A tyrosine on a loop marks the site in this story, with a partly greasy stretch of strand to one side of it and a helix rich in glutamates to the other. The target was a GNAT family N-acetyltransferase from Enterococcaceae, and the design was an 84-residue helical minibinder.

The target sequence: MEEKNVEIKVNEPLSVEEVAAVYEETAFDKPIEDKNRLQDMINHTPLVFSAWCNGTLLGFARCLTDFEYFCYLSDILILPAYQKQGIGKMLVNEIEQYLGNRTTISLRADEKALGFYKQFDFQPTDKMYRIHREG

The starting design: MESPEEFIERLRREGNISDDAIVEYVKRRTGDPEAARRARDLLAQLREAFRALIPNPTPEEVGAAKASIARVVLRILGLFPPRQ

Predicted structure:
């Protein structure tokens, strides 16, 4: 049961300062110094779930999706002090419920997150191709 | 002048990360009473969230959380220098 006064919100407006702070504290490699670019990334993300307690943002998940067939879970991140309390599970459950069972959800898992994803129906795959760009 | 990271690390070594110390640091760095009030509010909100969500934390977990919360507040307030 993940009811510890955490509220999940859908497409709640997030300030670039809040988002940058969460990225920095979770060591995500995003262009947090370029505030205009970060704002554009947020503005072009069609689906964002955010986790709140006592009016404070604890984490979020960004979904690039057509709402029908494909979803790429680009980021799912929780501030370190609040990890391992089931909040990440709440975020994934909300994404699945929102998109329904016909939308495929894909992600790239970092090595430390493999245990987390085992509690869901995600299946590993070796068919992802990637070109690195300058970033 | 002491950077945000140096400040938090010093408080960690001293074992005394307190809301008052962080708010005073914000006052010194910004000269802005509104930033200081916002720092106190953010600290209180994040500390209460930690207490509500983390059952029976060890002293080590409490210390780590205080440092993490302090960093988050200072980042939200824009006090960390840009990364290279």
């Amino acid at each position: 049961m993940e009811e510890k006064n955490v509220e999940i919100k859908v497409n709640e407006p997030l300030s670039v300062e809040e988002v940058a702070a969460v990225y920095e504290e979770t060591a995500f490699d995003k262009p947090i110094e370029d505030k205009n670019r970060l704002q554009d990334m947020i503005n072009h993300t069609p689906l964002v779930f955010s986790a709140w307690c006592n009016g404070t943002l604890l984490g979020f998940a960004r979904c690039l999706t057509d709402f029908e067939y494909f979803c790429y879970l680009s980021d799912i991140l929780i501030l370190p002090a609040y990890q391992k309390q089931g909040i990440g599970k709440m975020l994934v459950n909300e994404i699945e419920q929102y998109l329904g069972n016909r939308t495929t959800i894909s992600l790239r898992a970092d090595e430390k997150a493999l245990g987390f994803y085992k509690q869901f129906d995600f299946q590993p795959t070796d068919k992802m191709y990637r070109i690195h760009r300058e970033g | 002048m002491e950077s945000p990271e140096e400040f938090i690390e010093r408080l960690r070594r001293e074992g005394n990360i307190s809301d008052d110390a962080i708010v005073e640091y914000v006052k010194r760095r910004t000269g802005d009473p509104e930033a200081a009030r916002r720092a106190r509010d953010l600290l209180a909100q994040l500390r209460e969230a930690f207490r509500a969500l983390i059952p029976n934390p060890t002293p080590e977990e409490v210390g780590a959380a205080k440092a993490s919360i302090a960093r988050v507040v200072l980042r939200i307030l824009g006090l960390f220098p840009p990364r290279q």

Every structure here was computed, and every effect on binding was a judgment drawn from a predicted interface, never a measurement.

That tyrosine was the target's Tyr82. At the start, the binder's third helix lay across it and reached the target's Val6, Cys53 and Thr56, while the fourth helix offered Arg71 and Arg75 to the target's Glu24 and Glu25. All mutations were in the binder, and each variant was built on the best design so far.

The Ile54→Val variant was predicted to perform better than the starting design. In the loop after the third helix, isoleucine had touched the target's Tyr82 and Gln85, and the shorter valine kept only Gln85. Elsewhere, the binder's Phe50 settled against Ala81 and Tyr82, and its Ser68 gained a hydrogen bond to Glu25, though Arg75 drew back from that glutamate. A small change in seating may have mattered more than the valine itself. Val54 was carried forward.

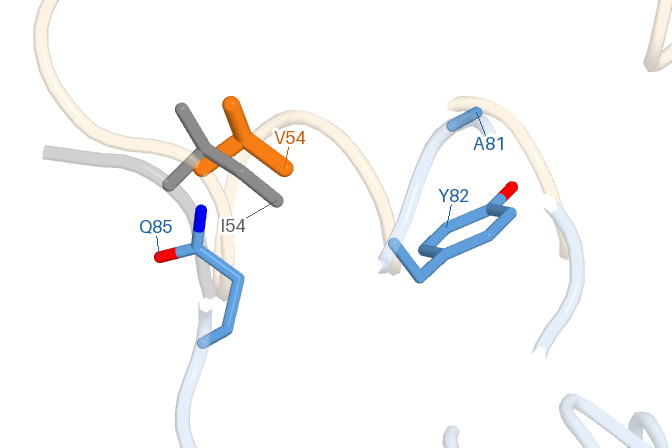
Ile54→Val beside the target's Ala81, Tyr82 and Gln85, with the old side chain in gray, the new one in orange and target residues in blue. In every panel, a dashed line is a polar contact in that particular model; the discussion ignores those that don't recur across predictions.

Following Leu46→His/Ile76→Tyr, the binder was predicted to bind far more strongly. On the third helix, histidine kept leucine's contacts with the target's Thr56 and Tyr82, including a backbone hydrogen bond, and added another hydrogen bond to Tyr82. Its flat, polar ring plausibly suited those hydroxyl-bearing neighbors. On the fourth helix, Tyr76 reached the target's Glu17 as well as Glu18. The binder's Ala49 and Leu53 also gained contacts. This variant alone could not divide the credit, and both mutations were kept.

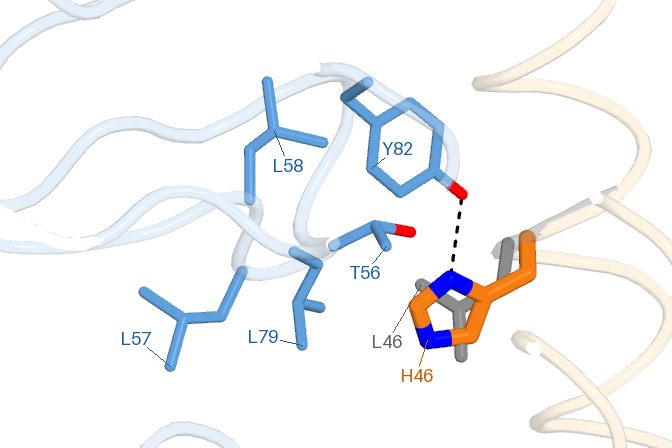
Leu46→His among the target's Thr56, Leu57, Leu58, Leu79 and Tyr82.

For Gln45→Trp/Arg71→Asn, computed affinity fell. Tryptophan preserved the backbone hydrogen bond from position 45 to the target's Thr56 and added nothing. Asn71 hydrogen-bonded to the target's Glu24 and Glu25, but arginine's salt bridge to Glu25 was gone. Losing a positive charge beside an acidic helix was a plausible cost, although the tryptophan could have contributed. Neither mutation stayed.

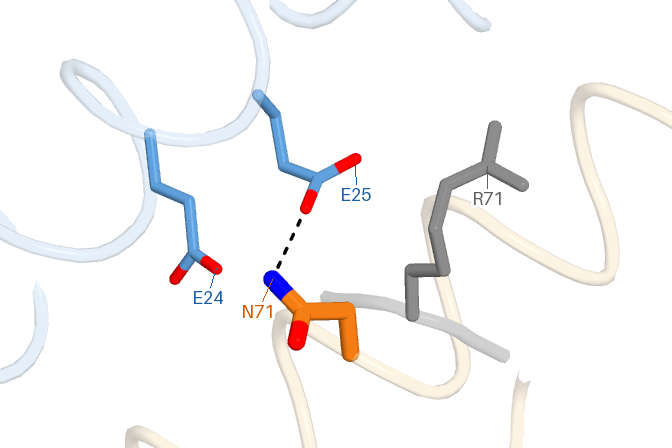
Arg71→Asn facing the target's Glu24 and Glu25.

Leu53→Tyr/Ser68→Thr seemed, in the prediction, to strongly disfavor complex formation. The binder's Leu53, on the third helix, had nestled among the target's Asn5, Val6, Cys53 and Leu58, while Ser68, on the fourth, only grazed Glu25, Pro80 and Ala81. The variant could not be placed reliably on the target, so there were no new contacts to read. Crowding by the tyrosine was one possibility, and the pair was dropped.

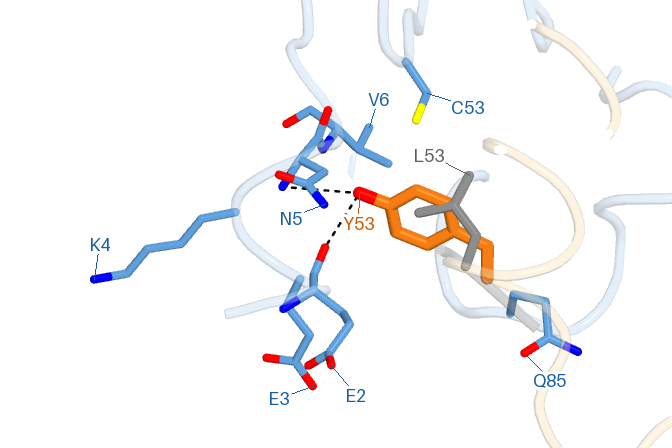
Leu53→Tyr near the target's Lys4, Asn5, Val6, Cys53 and Gln85.

The short version for Phe50→Leu: likely worse binding. From the third helix, leucine touched the target's Ala81 and Tyr82 just as phenylalanine had, so the contacts did not explain the decline. Phe50 stayed.

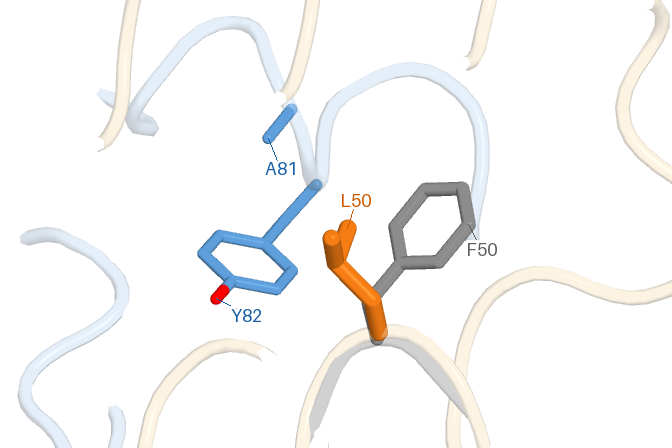
Phe50→Leu next to the target's Ala81 and Tyr82.

With Ala52→Met, predicted binding stayed put. Alanine, on the third helix, had made a backbone hydrogen bond to the target's Asn5, and methionine instead leaned on Asn5 and Cys53. The extra hydrophobic surface apparently bought little at this edge of the site, and it was not adopted.

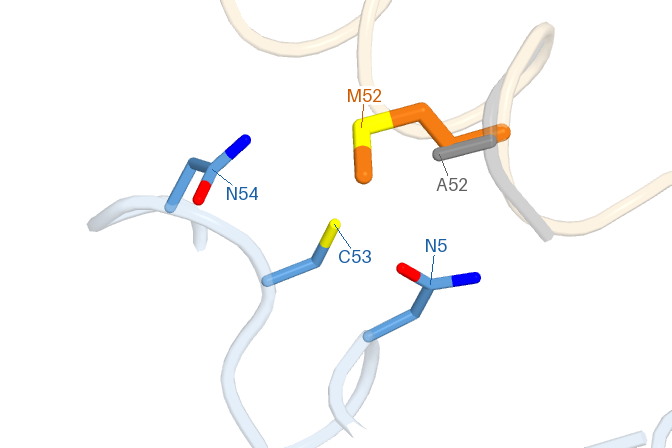
Ala52→Met with the target's Asn5, Cys53 and Asn54.

The Arg83→His variant was predicted to perform on par with the best design so far. Near the end of the binder's tail, arginine had rested against the target's Glu24, whereas histidine merely brushed Glu33. The binder's Arg75 picked up a contact with Ala20. A tail is often mobile, which may be why the exchange mattered so little. Arg83 remained.

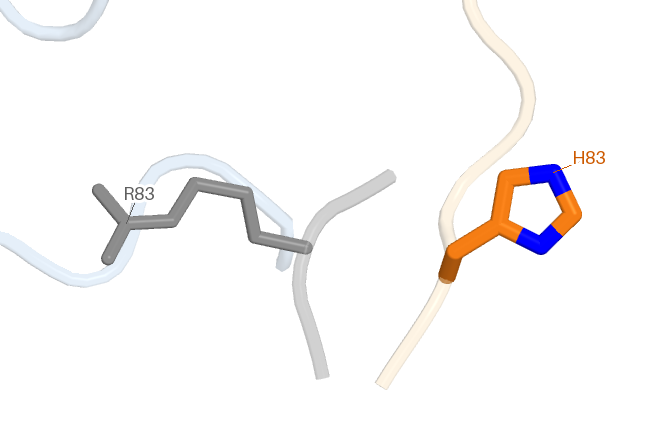
Arg83→His, with the old binder laid onto the new pose and no target residue close enough to be drawn.

After Ala49→Gly, the binder was predicted to bind far more weakly. Alanine's methyl group had sat among the target's Cys53, Thr56 and Tyr82. Glycine lost Thr56 and scarcely reached the other two, and the binder's Phe50 slipped off Tyr82. New contacts from Gln45 and Leu53 did not make up for this. Glycine probably left a gap in the middle of the interface, and it may also have loosened the third helix. Ala49 stayed.

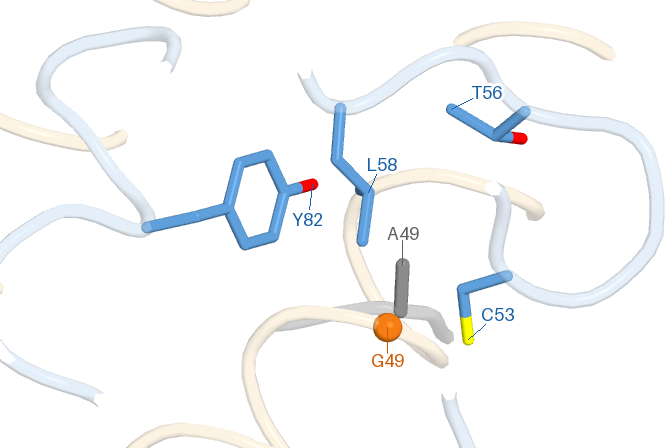
Ala49→Gly amid the target's Cys53, Thr56, Leu58 and Tyr82.

For Leu53→Phe, modelled affinity dropped steeply. Leucine's fit against the target's Asn5, Val6, Cys53 and Leu58 gave way to a complex with no dependable pose. An aromatic ring here was thus disruptive on its own, without tyrosine's hydroxyl or any change at Ser68. The hollow seemed to accept a branched aliphatic chain more readily than a broad, rigid ring, and leucine was retained.

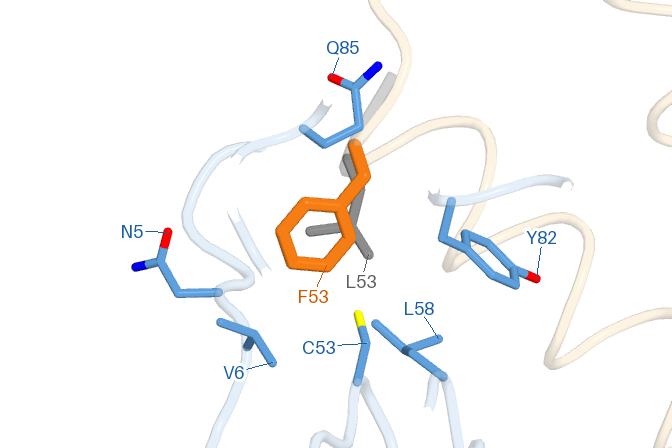
Leu53→Phe beside the target's Asn5, Val6, Cys53, Leu58, Tyr82 and Gln85.

Phe50→Met/Ala52→Ser appeared to disfavor the modelled complex. Methionine gave up phenylalanine's contact with the target's Ala81 and only skimmed Tyr82. Serine lost the backbone hydrogen bond to Asn5 and found no lasting partner. Either loss could have been responsible, although position 52 had already shed that bond without apparent cost. Both mutations were set aside.

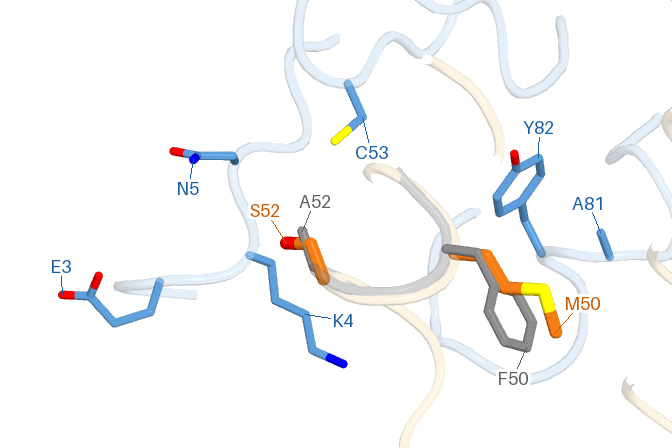
Phe50→Met/Ala52→Ser with the target's Lys4, Asn5, Cys53, Ala81 and Tyr82.

In brief, Tyr76→Ile meant likely better binding. Restoring the original isoleucine removed the contact with the target's Glu17 and kept the one with Glu18, so the contacts offered no clear reason for the gain. The reversal did sort out the earlier pair, however: with the tyrosine dispensable, the large predicted improvement belonged to His46. This became the best design so far.

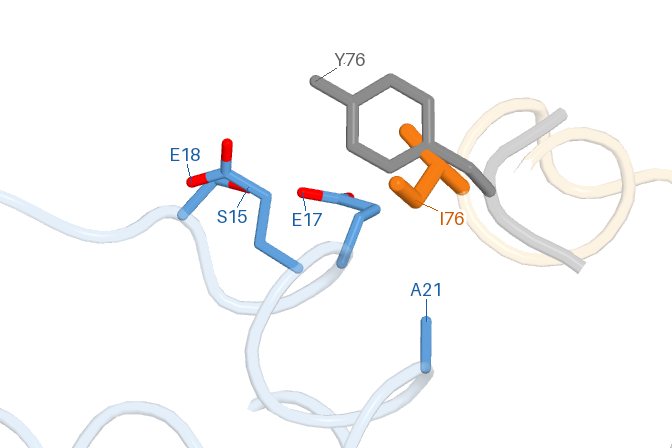
Tyr76→Ile opposite the target's Ser15, Glu17, Glu18 and Ala21.

What happened to predicted binding with Val54→Ile was that it held steady. Both side chains touched the target's Gln85, and the binder's Arg75 gained a salt bridge to Glu33. Valine's early advantage therefore seemed to depend on its surroundings, since it no longer showed with His46 present. Val54 was left in place.

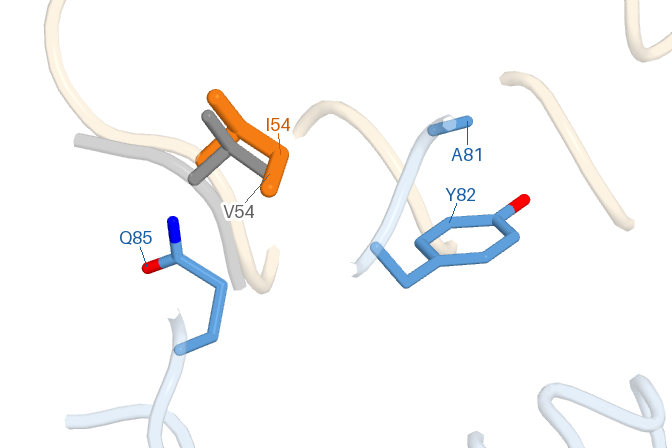
Val54→Ile by the target's Ala81, Tyr82 and Gln85.

Against the target, Ala52→Glu was expected to do about as well as the best design so far. Alanine now only grazed the target's Lys4, and glutamate made a hydrogen bond to the target's Asn54. Such a bond, at the rim, probably had to compete with water. Position 52 had now tolerated both a greasy chain and a charged one, and alanine stayed.

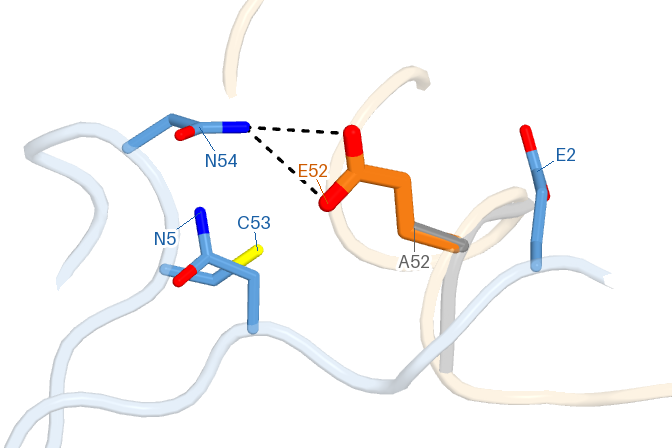
Ala52→Glu near the target's Glu2, Asn5, Cys53 and Asn54.

Following Leu53→Ala/Val54→Ile, predicted binding was much weaker. Leucine had contacted the target's Lys4, Val6, Cys53 and Leu58, whereas alanine made only glancing contact with Val6, Tyr82 and Gln85. Ile54 reached Tyr82 as well as Gln85, and the binder's Ser68 lost its hydrogen bond to Glu25. Because Val54→Ile alone had been neutral, the likely cause was the hollow that alanine left unfilled. The pair was discarded.

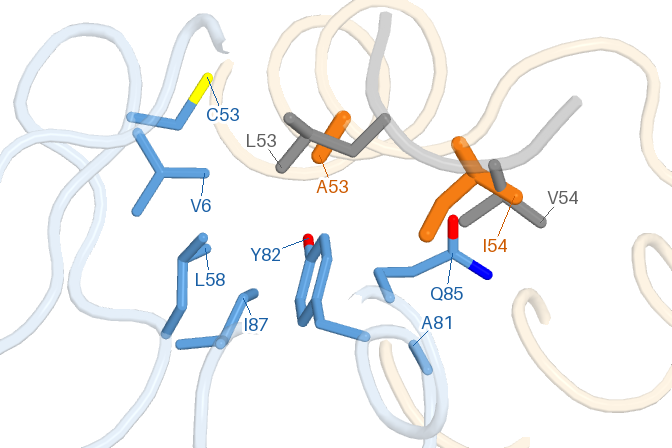
Leu53→Ala/Val54→Ile with the target's Val6, Cys53, Leu58, Tyr82 and Gln85.

For His46→Met/Arg75→Val, computed affinity stayed level. Methionine kept the contacts with the target's Thr56 and Tyr82 and the backbone hydrogen bond, but lacked histidine's additional bond. Valine lay against Ala20, Ala21 and Glu24, giving up arginine's salt bridge to Glu24, and the binder's Arg83 lost its own bridge to that residue. New contacts, from Gln45 to the target's Gly55 and from Pro81 to its Ile32, may have compensated. Either these polar bonds were not essential or the changes offset one another. Neither mutation was carried forward.

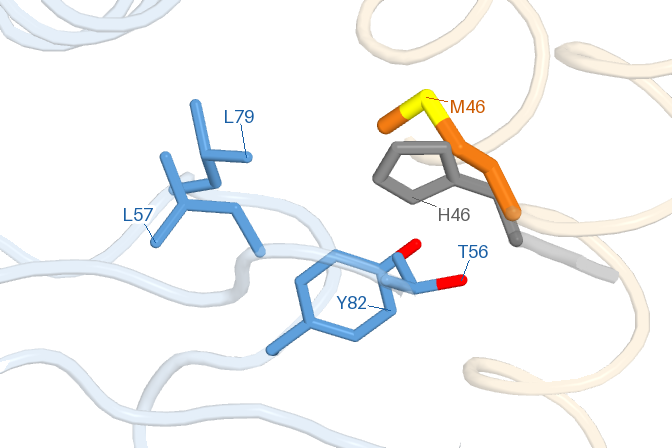
His46→Met among the target's Thr56, Leu57, Leu79 and Tyr82.

Relative to the best design so far, Ala49→Val seemed to leave the predicted complex about as favorable. Valine met the target's Cys53, Thr56 and Tyr82 as alanine had, while the binder's Gln45 lost its backbone hydrogen bond to Thr56. There was apparently room for a little more bulk but no reward for it, so Ala49 remained.

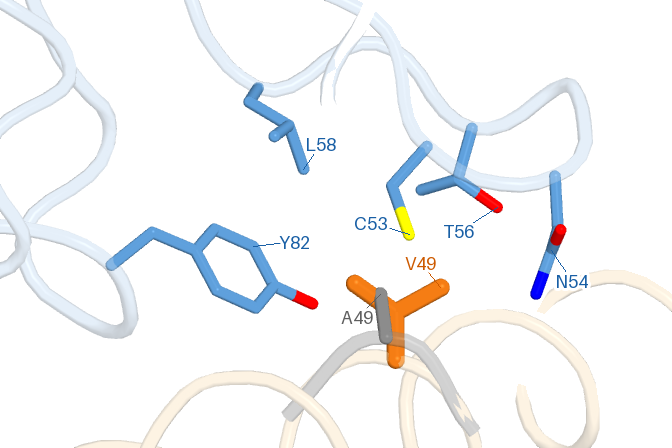
Ala49→Val against the target's Cys53, Asn54, Thr56, Leu58 and Tyr82.

The verdict on Phe50→Val: likely no change in binding. Valine kept the contact with the target's Tyr82 and let go of Ala81. An aromatic ring was evidently not required, yet the contacts did not reveal why valine was tolerated when leucine, in an earlier background, was not. Phe50 was kept.

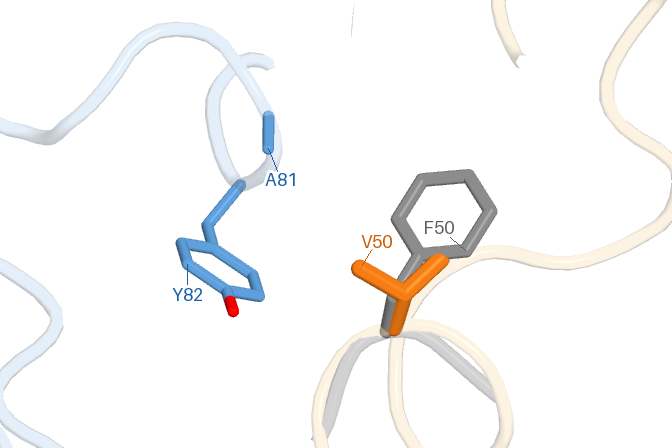
Phe50→Val alongside the target's Ala81 and Tyr82.

With Ala65→Gly/Ser68→Phe, predicted binding went sharply down. Both positions were on the fourth helix. Glycine all but lost alanine's contact with the target's Ala81, and phenylalanine traded serine's hydrogen bond to Glu25 for contact with Pro80 and Ala81. The binder's Phe50 came away from Ala81 and Tyr82, and its Ile69 from Ala81. The ring may have propped the binder off the loop, or the glycine may have weakened the helix. Neither was adopted.

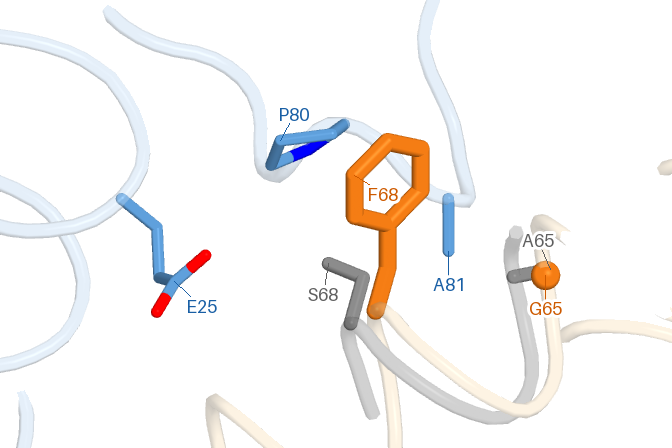
Ala65→Gly/Ser68→Phe with the target's Glu25, Pro80 and Ala81.

The best design overall differed from the start only by Leu46→His/Ile54→Val. It had a confidently modelled interface and was predicted to bind far better than the starting design.

Its sequence: MESPEEFIERLRREGNISDDAIVEYVKRRTGDPEAARRARDLLAQHREAFRALVPNPTPEEVGAAKASIARVVLRILGLFPPRQ

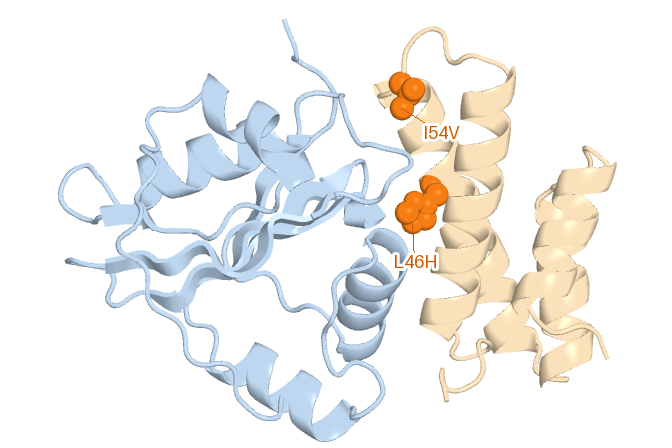
The final complex, with the target in pale blue, the binder in pale orange and the side chains that differ from the start as orange spheres.

So what did this target want? Above all, the predictions favored a close fit of the binder's third helix between the target's Tyr82 loop and its strands. They favored histidine over leucine at position 46, against Thr56 and Tyr82, though methionine held level in one paired change. Position 49 needed a small side chain, alanine or valine, and position 53 did best with leucine against the target's Val6, Cys53 and Leu58. Phenylalanine or valine served at position 50, valine or isoleucine at 54, and position 52 and the tail's 83 were forgiving.

On the fourth helix, the predictions favored isoleucine over tyrosine at 76. Paired changes suggested, less firmly, keeping Ala65 and Ser68 small but intact beside the loop and Arg71 positive beside Glu25, while Arg75 looked replaceable. The things to avoid were glycine at 49, leucine at 50, an aromatic ring or an alanine at 53, and glycine at 65 together with phenylalanine at 68. Extra contacts at the rim earned little in these models, and what counted most was filling the center without crowding it.